# Side-chain changes in an antibody Fv against an Okeania L,D-transpeptidase

The target was an L,D-transpeptidase from an unclassified Okeania, possibly a single domain of it.

Target sequence: MKHNIWTIGFLTGLILSLSNIDKAVTVRSESVDNLAQSQDIARSAKLTASQLKWLVSIDKKKIELGEKSKKSIDEFKVIVPTFIPPGFNVDDLEIIDNNSELSYRIVYRNSNNSCFYLIKTTNLKPRQPPDYGVKVWEVVEVDSPILGKVYLDYYQSGVISSQSCIRLRTSENIEFESPVWAQKCKVISMQEAVKIIESLQYLNP

Starting Fv, numbered sequentially along each chain: VH: EVQLVESGGGLVQPGGSLRLSCAASGFIGNSTEKHWVRQAPGKGLEWVASIRLGSGKTYYADSVKGRFTISADTSKNTAYLQMNSLRAEDTAVYYCAREHFRYRDGIAYWGQGTLVTVSS VL: DIQMTQSPSSLSASVGDRVTITCRASQSIDPYLAWYQQKPGKAPKLLIYSATDLASGVPSRFSGSRSGTDFTLTISSLQPEDFATYYCQQFGSDPETFGQGTKVEIK

Predicted structure:
Amino acid sequence: MKHNIWTIGFLTGLILSLSNIDKAVTVRSESVDNLAQSQDIARSAKLTASQLKWLVSIDKKKIELGEKSKKSIDEFKVIVPTFIPPGFNVDDLEIIDNNSELSYRIVYRNSNNSCFYLIKTTNLKPRQPPDYGVKVWEVVEVDSPILGKVYLDYYQSGVISSQSCIRLRTSENIEFESPVWAQKCKVISMQEAVKIIESLQYLNP
Amino acid sequence: EVQLVESGGGLVQPGGSLRLSCAASGFIGNSTEKHWVRQAPGKGLEWVASIRLGSGKTYYADSVKGRFTISADTSKNTAYLQMNSLRAEDTAVYYCAREHFRYRDGIAYWGQGTLVTVSS
Amino acid sequence: DIQMTQSPSSLSASVGDRVTITCRASQSIDPYLAWYQQKPGKAPKLLIYSATDLASGVPSRFSGSRSGTDFTLTISSLQPEDFATYYCQQFGSDPETFGQGTKVEIK
């Protein structure tokens, strides 16, 4: 579609006009697409204006990653889900931004008191092993546009509490889990979790 | 920097009242739980009270039930401990504390404490 | 209420020693236990959460382990800056109680 009008080319005054129009339209079209995409992503993640402003304030900050002998400088890129199950809204957002850590947690909850969270962090720590009496009952492979191929575990947390949970199995700096730790809420379905992971996108691509 | 700053400590007579405040700064949003922990001179740590901000549910140590009230003002990022009917054994440094949302079982942030002395 | 019995109440050790401190819960608390370090005149500092997980910025010489209702904090090679009192705290049931503390003195 961008092609016949742009490339037909008018070779004299029209050509100069068409060539200049081509460049100007391309620049404006790309800028509008990027802005519209970023606004669509924030809307799809159900962010309020204040929540968006808070997340934008930490997006693309320069950070050091890795051990002292293998450090690199990178950008902290905010990631959000763009599929939110029907009836869920952002229940809580917390950001930690200090000399030792850059992190955020977004909690989603519905009226039936089901909940899940997404965390991104520069505080890389080992994940807890499943040896706390954990039994993994189901593992689902999911393709994420941000994370590539990853796995969701459906498991029982604890020996006494026997709480059913879903977690993202492995990531260096991203956590996803349902229900929200330390809150009295219910786990979401595996089908919902899969769609959420498949929908992960950078807030500002 | 995340900081918790306690205030409102001081000298008070037995039977008196005192209100402690804990102002939080250096983060955006609210934690889901705030705590008060005390330490009598030369003694160990004693949990005093907690408030779970989402539900508003409050929890108290038996030694303070009916005398102390924990509350929070989320718009000011501040927690409070109202202490009534104070006794000599309430003499302690009072810390406010909160969890990091990633540390499932642990209090990652502590204030520097405020001293409460209850004596005649 | 869950009682946390911490032992020993104090110990003396030399730089480089392996130090072990134990907390025993009066009933199961699963892995819901934290360890803290408190230096004189300072607020407590979180070392270990969920029984075994190292908090950010904590040296790798600190480790936690669990066997049933027995929880252990280990310092693999004691350093001069590790002089402190150590506390455990359980999160398995309200109220979230502390152990009575272990004072570690450097020879």

All structures and binding outcomes were computed, not measured.

## Heavy I28K and G29S

Carrying heavy I28K and G29S, the binder was predicted to bind like the starting design, which remained the template. Heavy K28 kept the contact with target W54 and the backbone hydrogen bond to target I95, but stopped packing against I95. Heavy S29 settled against target E94, so gains and losses may have cancelled.

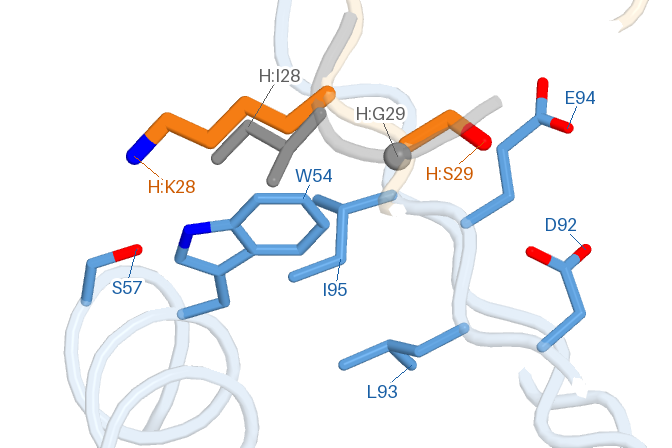
Heavy I28K and G29S near target W54, E94 and I95, with old side chains gray, new ones orange and target residues blue. Throughout, dashed lines are the polar contacts of just the one model drawn; some don't hold up in repeat predictions, and the text doesn't count them.

## Heavy I28Q and L53P, light D53Y

The binder with heavy I28Q, heavy L53P and light D53Y was predicted to underperform the template. Heavy Q28 also gave up packing against target I95, heavy P53 only grazed target Q183, and light Y53 added target P129. Elsewhere, the salt bridge from heavy R98 to target E94 disappeared. No single change could be blamed.

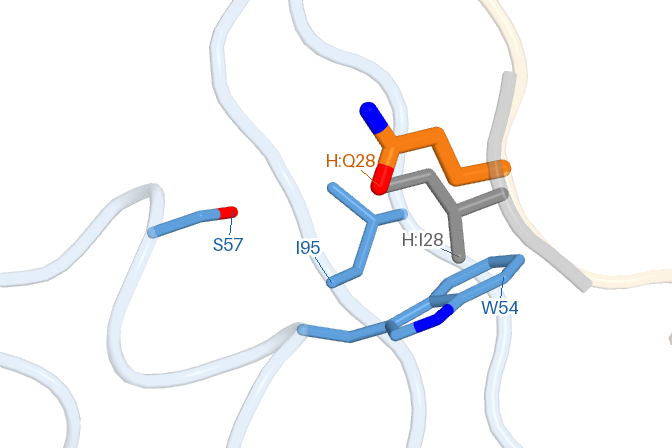
Heavy I28Q beside target W54, S57 and I95.

## Heavy G29S and E99L, light D53S

Heavy G29S, heavy E99L and light D53S together likely made a tighter binder, which became the template. Heavy S29 again met target E94, while heavy L99 and light S53 had no lasting contacts. Heavy L53 reached target D92 and Q183, and light D30 hydrogen-bonded to target S161. Removing two acids may have suited this acidic surface, though neither change was tested alone.

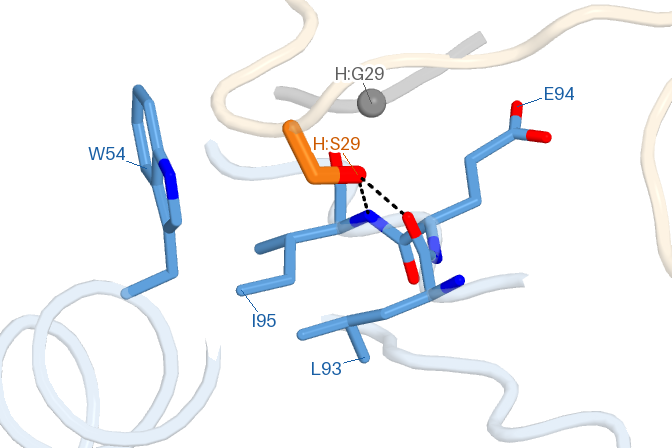
Heavy G29S among target W54, L93, E94 and I95.

## Heavy R98I and R102K

With heavy R98I and R102K, the predicted interaction was strongly disfavoured, and no reliable binding mode emerged. In the template, heavy R98 paired with target E94, and heavy R102 with target E175. Isoleucine cannot form a salt bridge, and lysine offers fewer hydrogen bonds than arginine; either could have mattered.

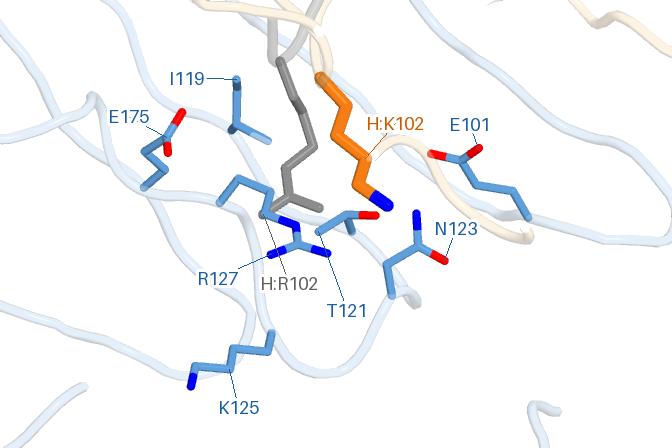
Heavy R102K near target I119, T121, R127 and E175.

## Heavy S29M and F101Y

Carrying heavy S29M and F101Y, the binder was predicted to bind far worse and could not be placed with confidence. Heavy F101 had rested on the target's strands, against E94, I96, S103, Y104, R105 and I119. That site may lack room for a hydroxyl, although the bulkier heavy M29 could also have been responsible.

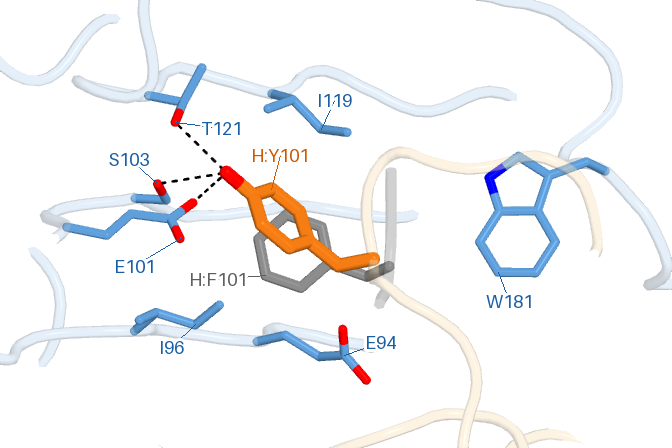
Heavy F101Y near target E94, I96, S103 and I119.

## Heavy G26D

The binder with heavy G26D was predicted to underperform the template. The glycine had brushed target I96, D97 and N98; the aspartate brushed only D97. Heavy F27 lost target I96, and heavy I28 lost both target W54 and its backbone bond to target I95. Reduced flexibility or repulsion from D97 probably disturbed the loop.

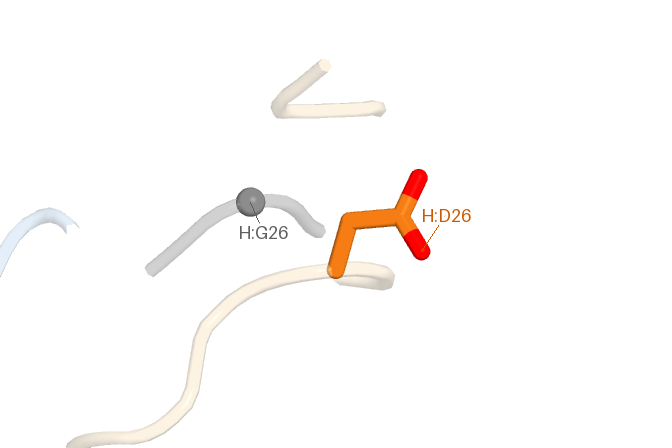
Heavy G26D, with no target residue near enough to be drawn.

## Heavy F27R and L53I, light S56E

Heavy F27R, heavy L53I and light S56E likely made a looser binder. Heavy R27 left target I96, formed a salt bridge with target D97 and took over the backbone bond to target I95 as the binder shifted. Light E56 hydrogen-bonded to target S100, but heavy I53 lost target D92 and Q183. The new polar contacts apparently did not repay the lost packing.

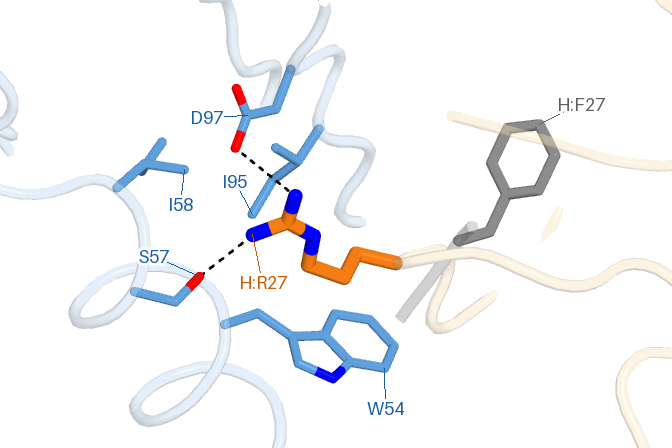
Heavy F27R near target W54, S57, I95 and D97, with the old binder superimposed on the new pose.

## Heavy I28A

Under heavy I28A, the predicted interaction was essentially unaffected, and the template stayed. Alanine preserved both the contact with target W54 and the backbone bond to target I95. This position therefore seemed to contribute mainly through its main chain.

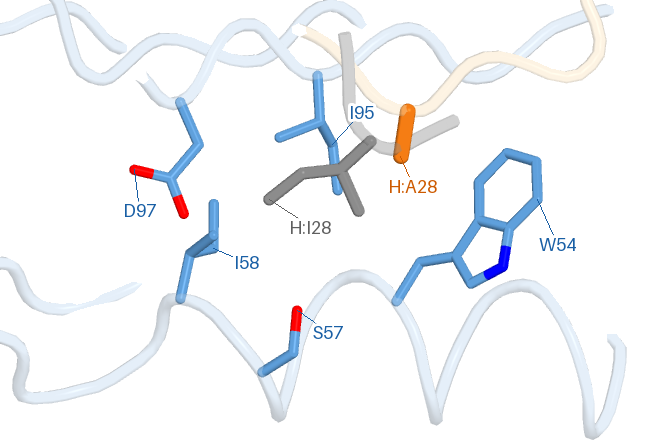
Heavy I28A beside target W54, I95 and D97.

## Heavy S31G, F101L and R102G

Carrying heavy S31G, F101L and R102G, the binder was predicted to bind worse, in a shifted position. Heavy L101 touched the same residues as the phenylalanine, and heavy G31 remained marginal. Heavy G102, however, gave up the salt bridge to target E175 and the packing against target I119, T121 and R127, making it the likeliest cause.

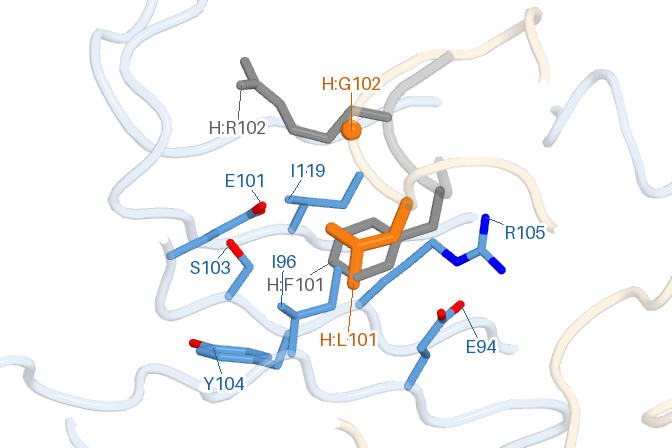
Heavy F101L and R102G near target I96, E101, R105 and I119.

## Heavy R98N, light D30Y and S93A

The binder with heavy R98N, light D30Y and light S93A was predicted to fall far short of the template, with no dependable pose. Heavy R98 had paired with target E94, and light D30 had hydrogen-bonded to target S161; light S93 had no stable partner. This second setback involving heavy R98 suggested a role for its charge, without isolating it.

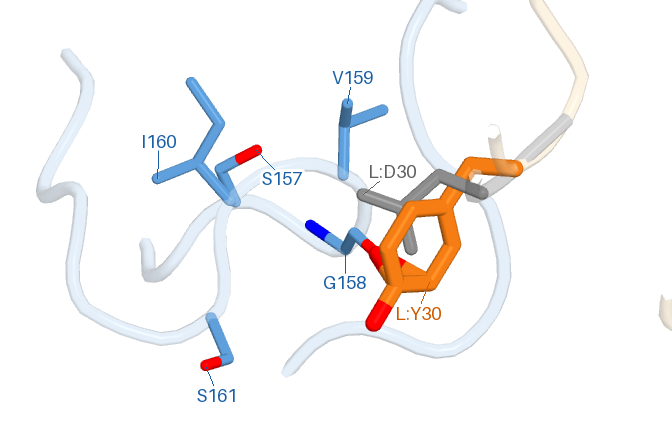
Light D30Y beside target V159, I160 and S161.

## Heavy I28K and N30D

Heavy I28K and N30D likely made a tighter binder, and both entered the template. Heavy K28 kept the isoleucine's contacts. Where the asparagine had only skimmed the surface, heavy D30 hydrogen-bonded to target Q51 and the backbone of target L93, and packed against target W54 and D92. These contacts pointed to the aspartate, a good hydrogen-bond acceptor, although it was not tested alone.

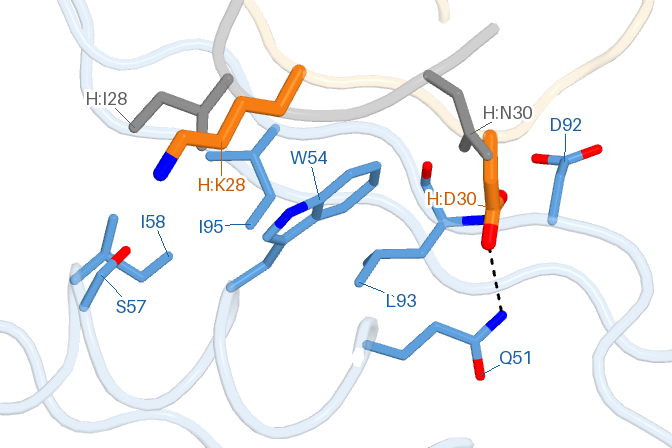
Heavy N30D and I28K near target Q51, W54, L93 and I95.

## Heavy F101G, light L54F

With heavy F101G and light L54F, the predicted interaction was strongly disfavoured, leaving no trustworthy pose. Light L54 had made no sustained target contact. The more plausible cause was the loss of the heavy F101 ring, which would leave target I96 and I119 without their hydrophobic partner.

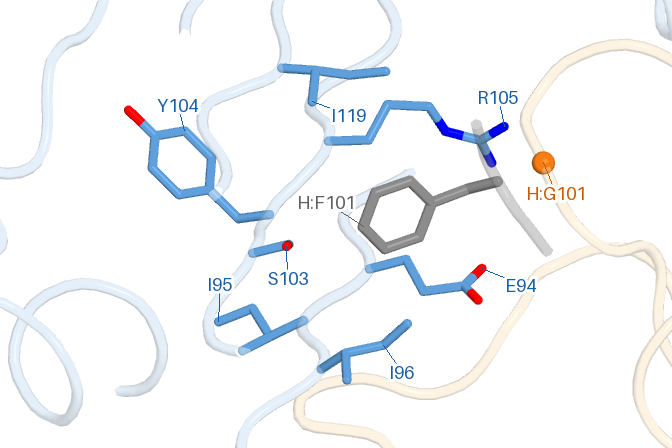
Heavy F101G near target I96, R105 and I119, with the variant superimposed on the earlier pose.

## Heavy G106T

Carrying heavy G106T, the binder was predicted to bind far better and became the template. Neither residue at this CDR-H3 position held a target contact. Heavy D105 gained a salt bridge to target R105, while heavy R98 lost its bridge to target E94 and heavy H100 released target I96 and E101. Threonine may have restrained the loop in a favourable shape; the contacts alone did not explain so large a gain.

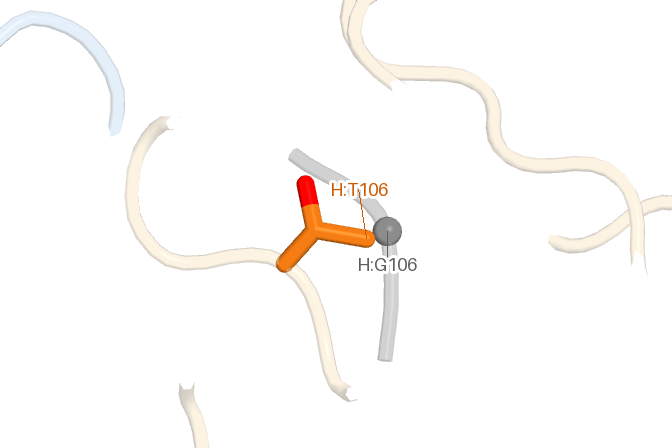
Heavy G106T, with no target residue within drawing range.

## Heavy D105H, light Y32R

The binder with heavy D105H and light Y32R was predicted to underperform the template. Heavy H105 packed more widely but had only a hydrogen bond to target R105 in place of the salt bridge. Light R32 kept target W181 but lost A182 and K184, and heavy R102 lost target E175. Poorer charge pairing plausibly outweighed the added packing.

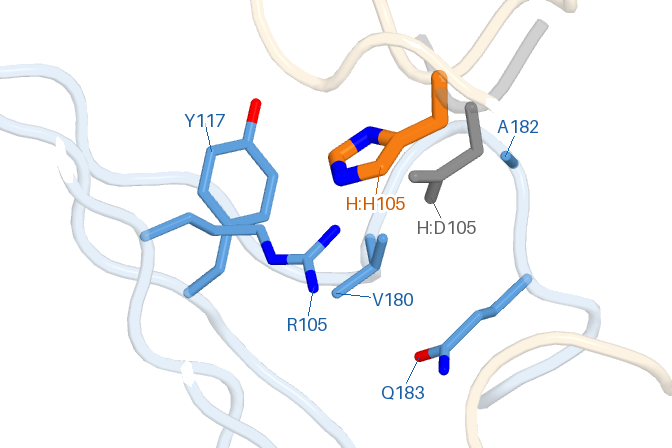
Heavy D105H among target R105, Y117, V180 and A182.

## Heavy D30E and F101I

Heavy D30E and F101I likely made a looser binder. Heavy E30 retained the hydrogen bonds to target Q51 and L93, but its charge lay close to the acidic target D92. The β-branched heavy I101 no longer reached target S103, Y104 or I119. Repulsion, poorer filling or both could have accounted for the decline.

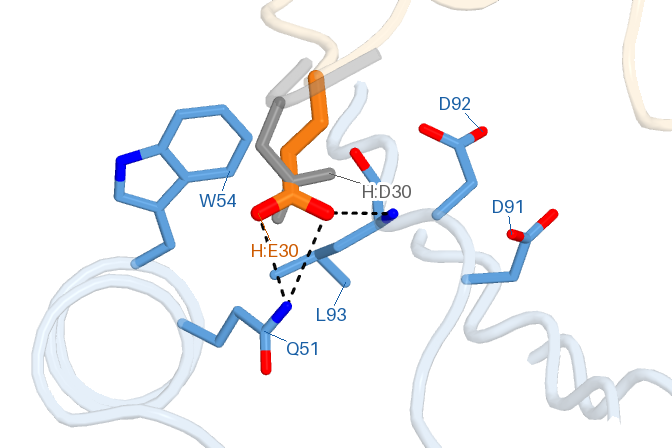
Heavy D30E near target Q51, W54, D92 and L93.

## Heavy S29I and R104K, light Y49F

With heavy S29I, heavy R104K and light Y49F, the predicted interaction was disfavoured. The binder shifted, and heavy I29 moved from target E94 to W54, L93 and I95, while heavy K28 lost its backbone bond to I95. Heavy K104 kept the salt bridge to target E177 but left W181. Light F49, lacking the hydroxyl, lost the hydrogen bond to target K125. Any of these losses could have contributed.

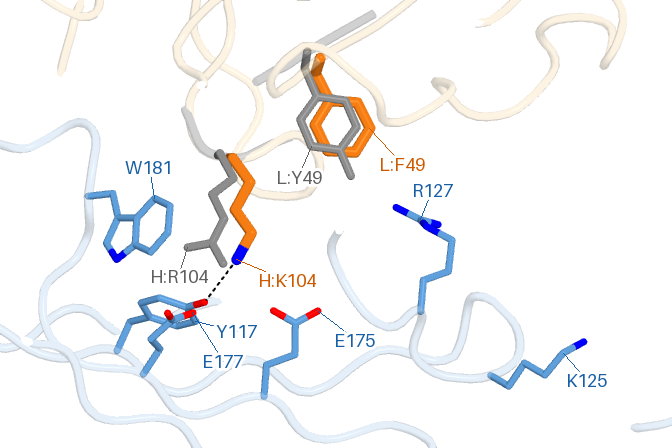
Heavy R104K and light Y49F near target K125, E177 and W181.

## Heavy S29Y and F101Y

Carrying heavy S29Y and F101Y, the binder was predicted to bind far worse. In a displaced pose, heavy Y29 took up a backbone bond to target I95, heavy D30 lost target Q51, W54 and D92, and heavy Y101 retained only target R105 and I119. As before, tyrosine at heavy 101 came with a bulky heavy 29, so their effects could not be separated.

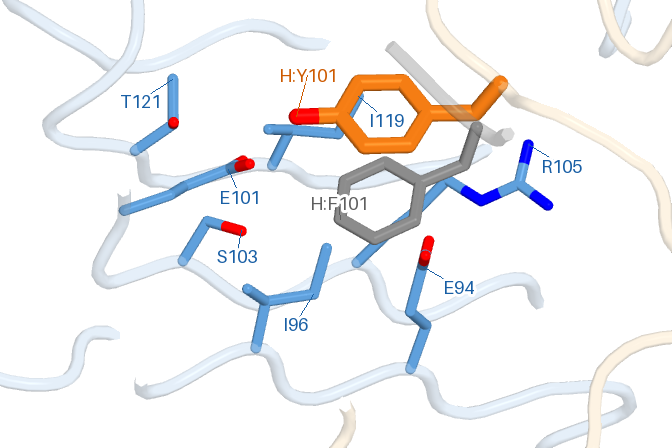
Heavy F101Y near target I96, S103, R105 and I119.

## The resulting design

The best design carried heavy I28K, G29S, N30D, E99L and G106T, with light D53S. It was predicted to bind far better than the starting Fv, through a confidently modelled interface.

Final sequence: VH: EVQLVESGGGLVQPGGSLRLSCAASGFKSDSTEKHWVRQAPGKGLEWVASIRLGSGKTYYADSVKGRFTISADTSKNTAYLQMNSLRAEDTAVYYCARLHFRYRDTIAYWGQGTLVTVSS VL: DIQMTQSPSSLSASVGDRVTITCRASQSIDPYLAWYQQKPGKAPKLLIYSATSLASGVPSRFSGSRSGTDFTLTISSLQPEDFATYYCQQFGSDPETFGQGTKVEIK

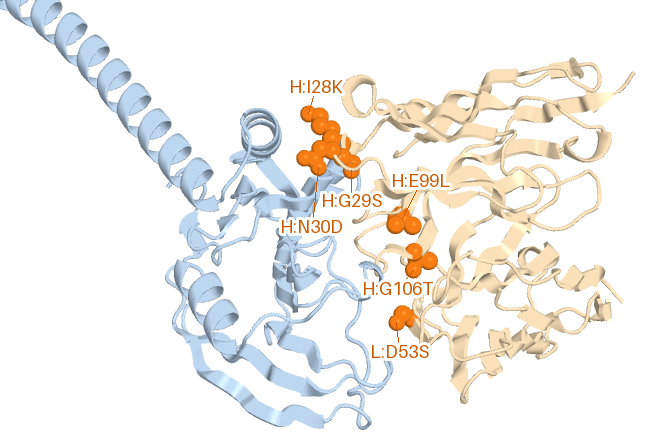
The final complex, with the target pale blue, the binder pale orange and the changed side chains as orange spheres.

## What the target asks of a binder

The predictions favoured a CDR-H1 whose backbone pairs with the target strand from L93 to D97. Glycine at heavy 26, phenylalanine at 27, serine at 29 and aspartate at 30 suited this arrangement, while heavy 28 accepted isoleucine, alanine or lysine.

In CDR-H3, they favoured phenylalanine at heavy 101 over target I96 and I119, ringed by complementary charges: heavy R102 and R104 for target E175 and E177, and heavy D105 for target R105. Threonine at heavy 106 gave the clearest single gain, apparently indirectly. Light D30, Y32 and Y49 supplied hydrogen bonds to target S161, W181 and K125.

The predictions argued against an acid at heavy 26, bulk at heavy 29, and replacing heavy R98, F101 or R102. Except at heavy 26, those warnings rested on combined changes, and heavy R98 no longer formed its salt bridge in the final model.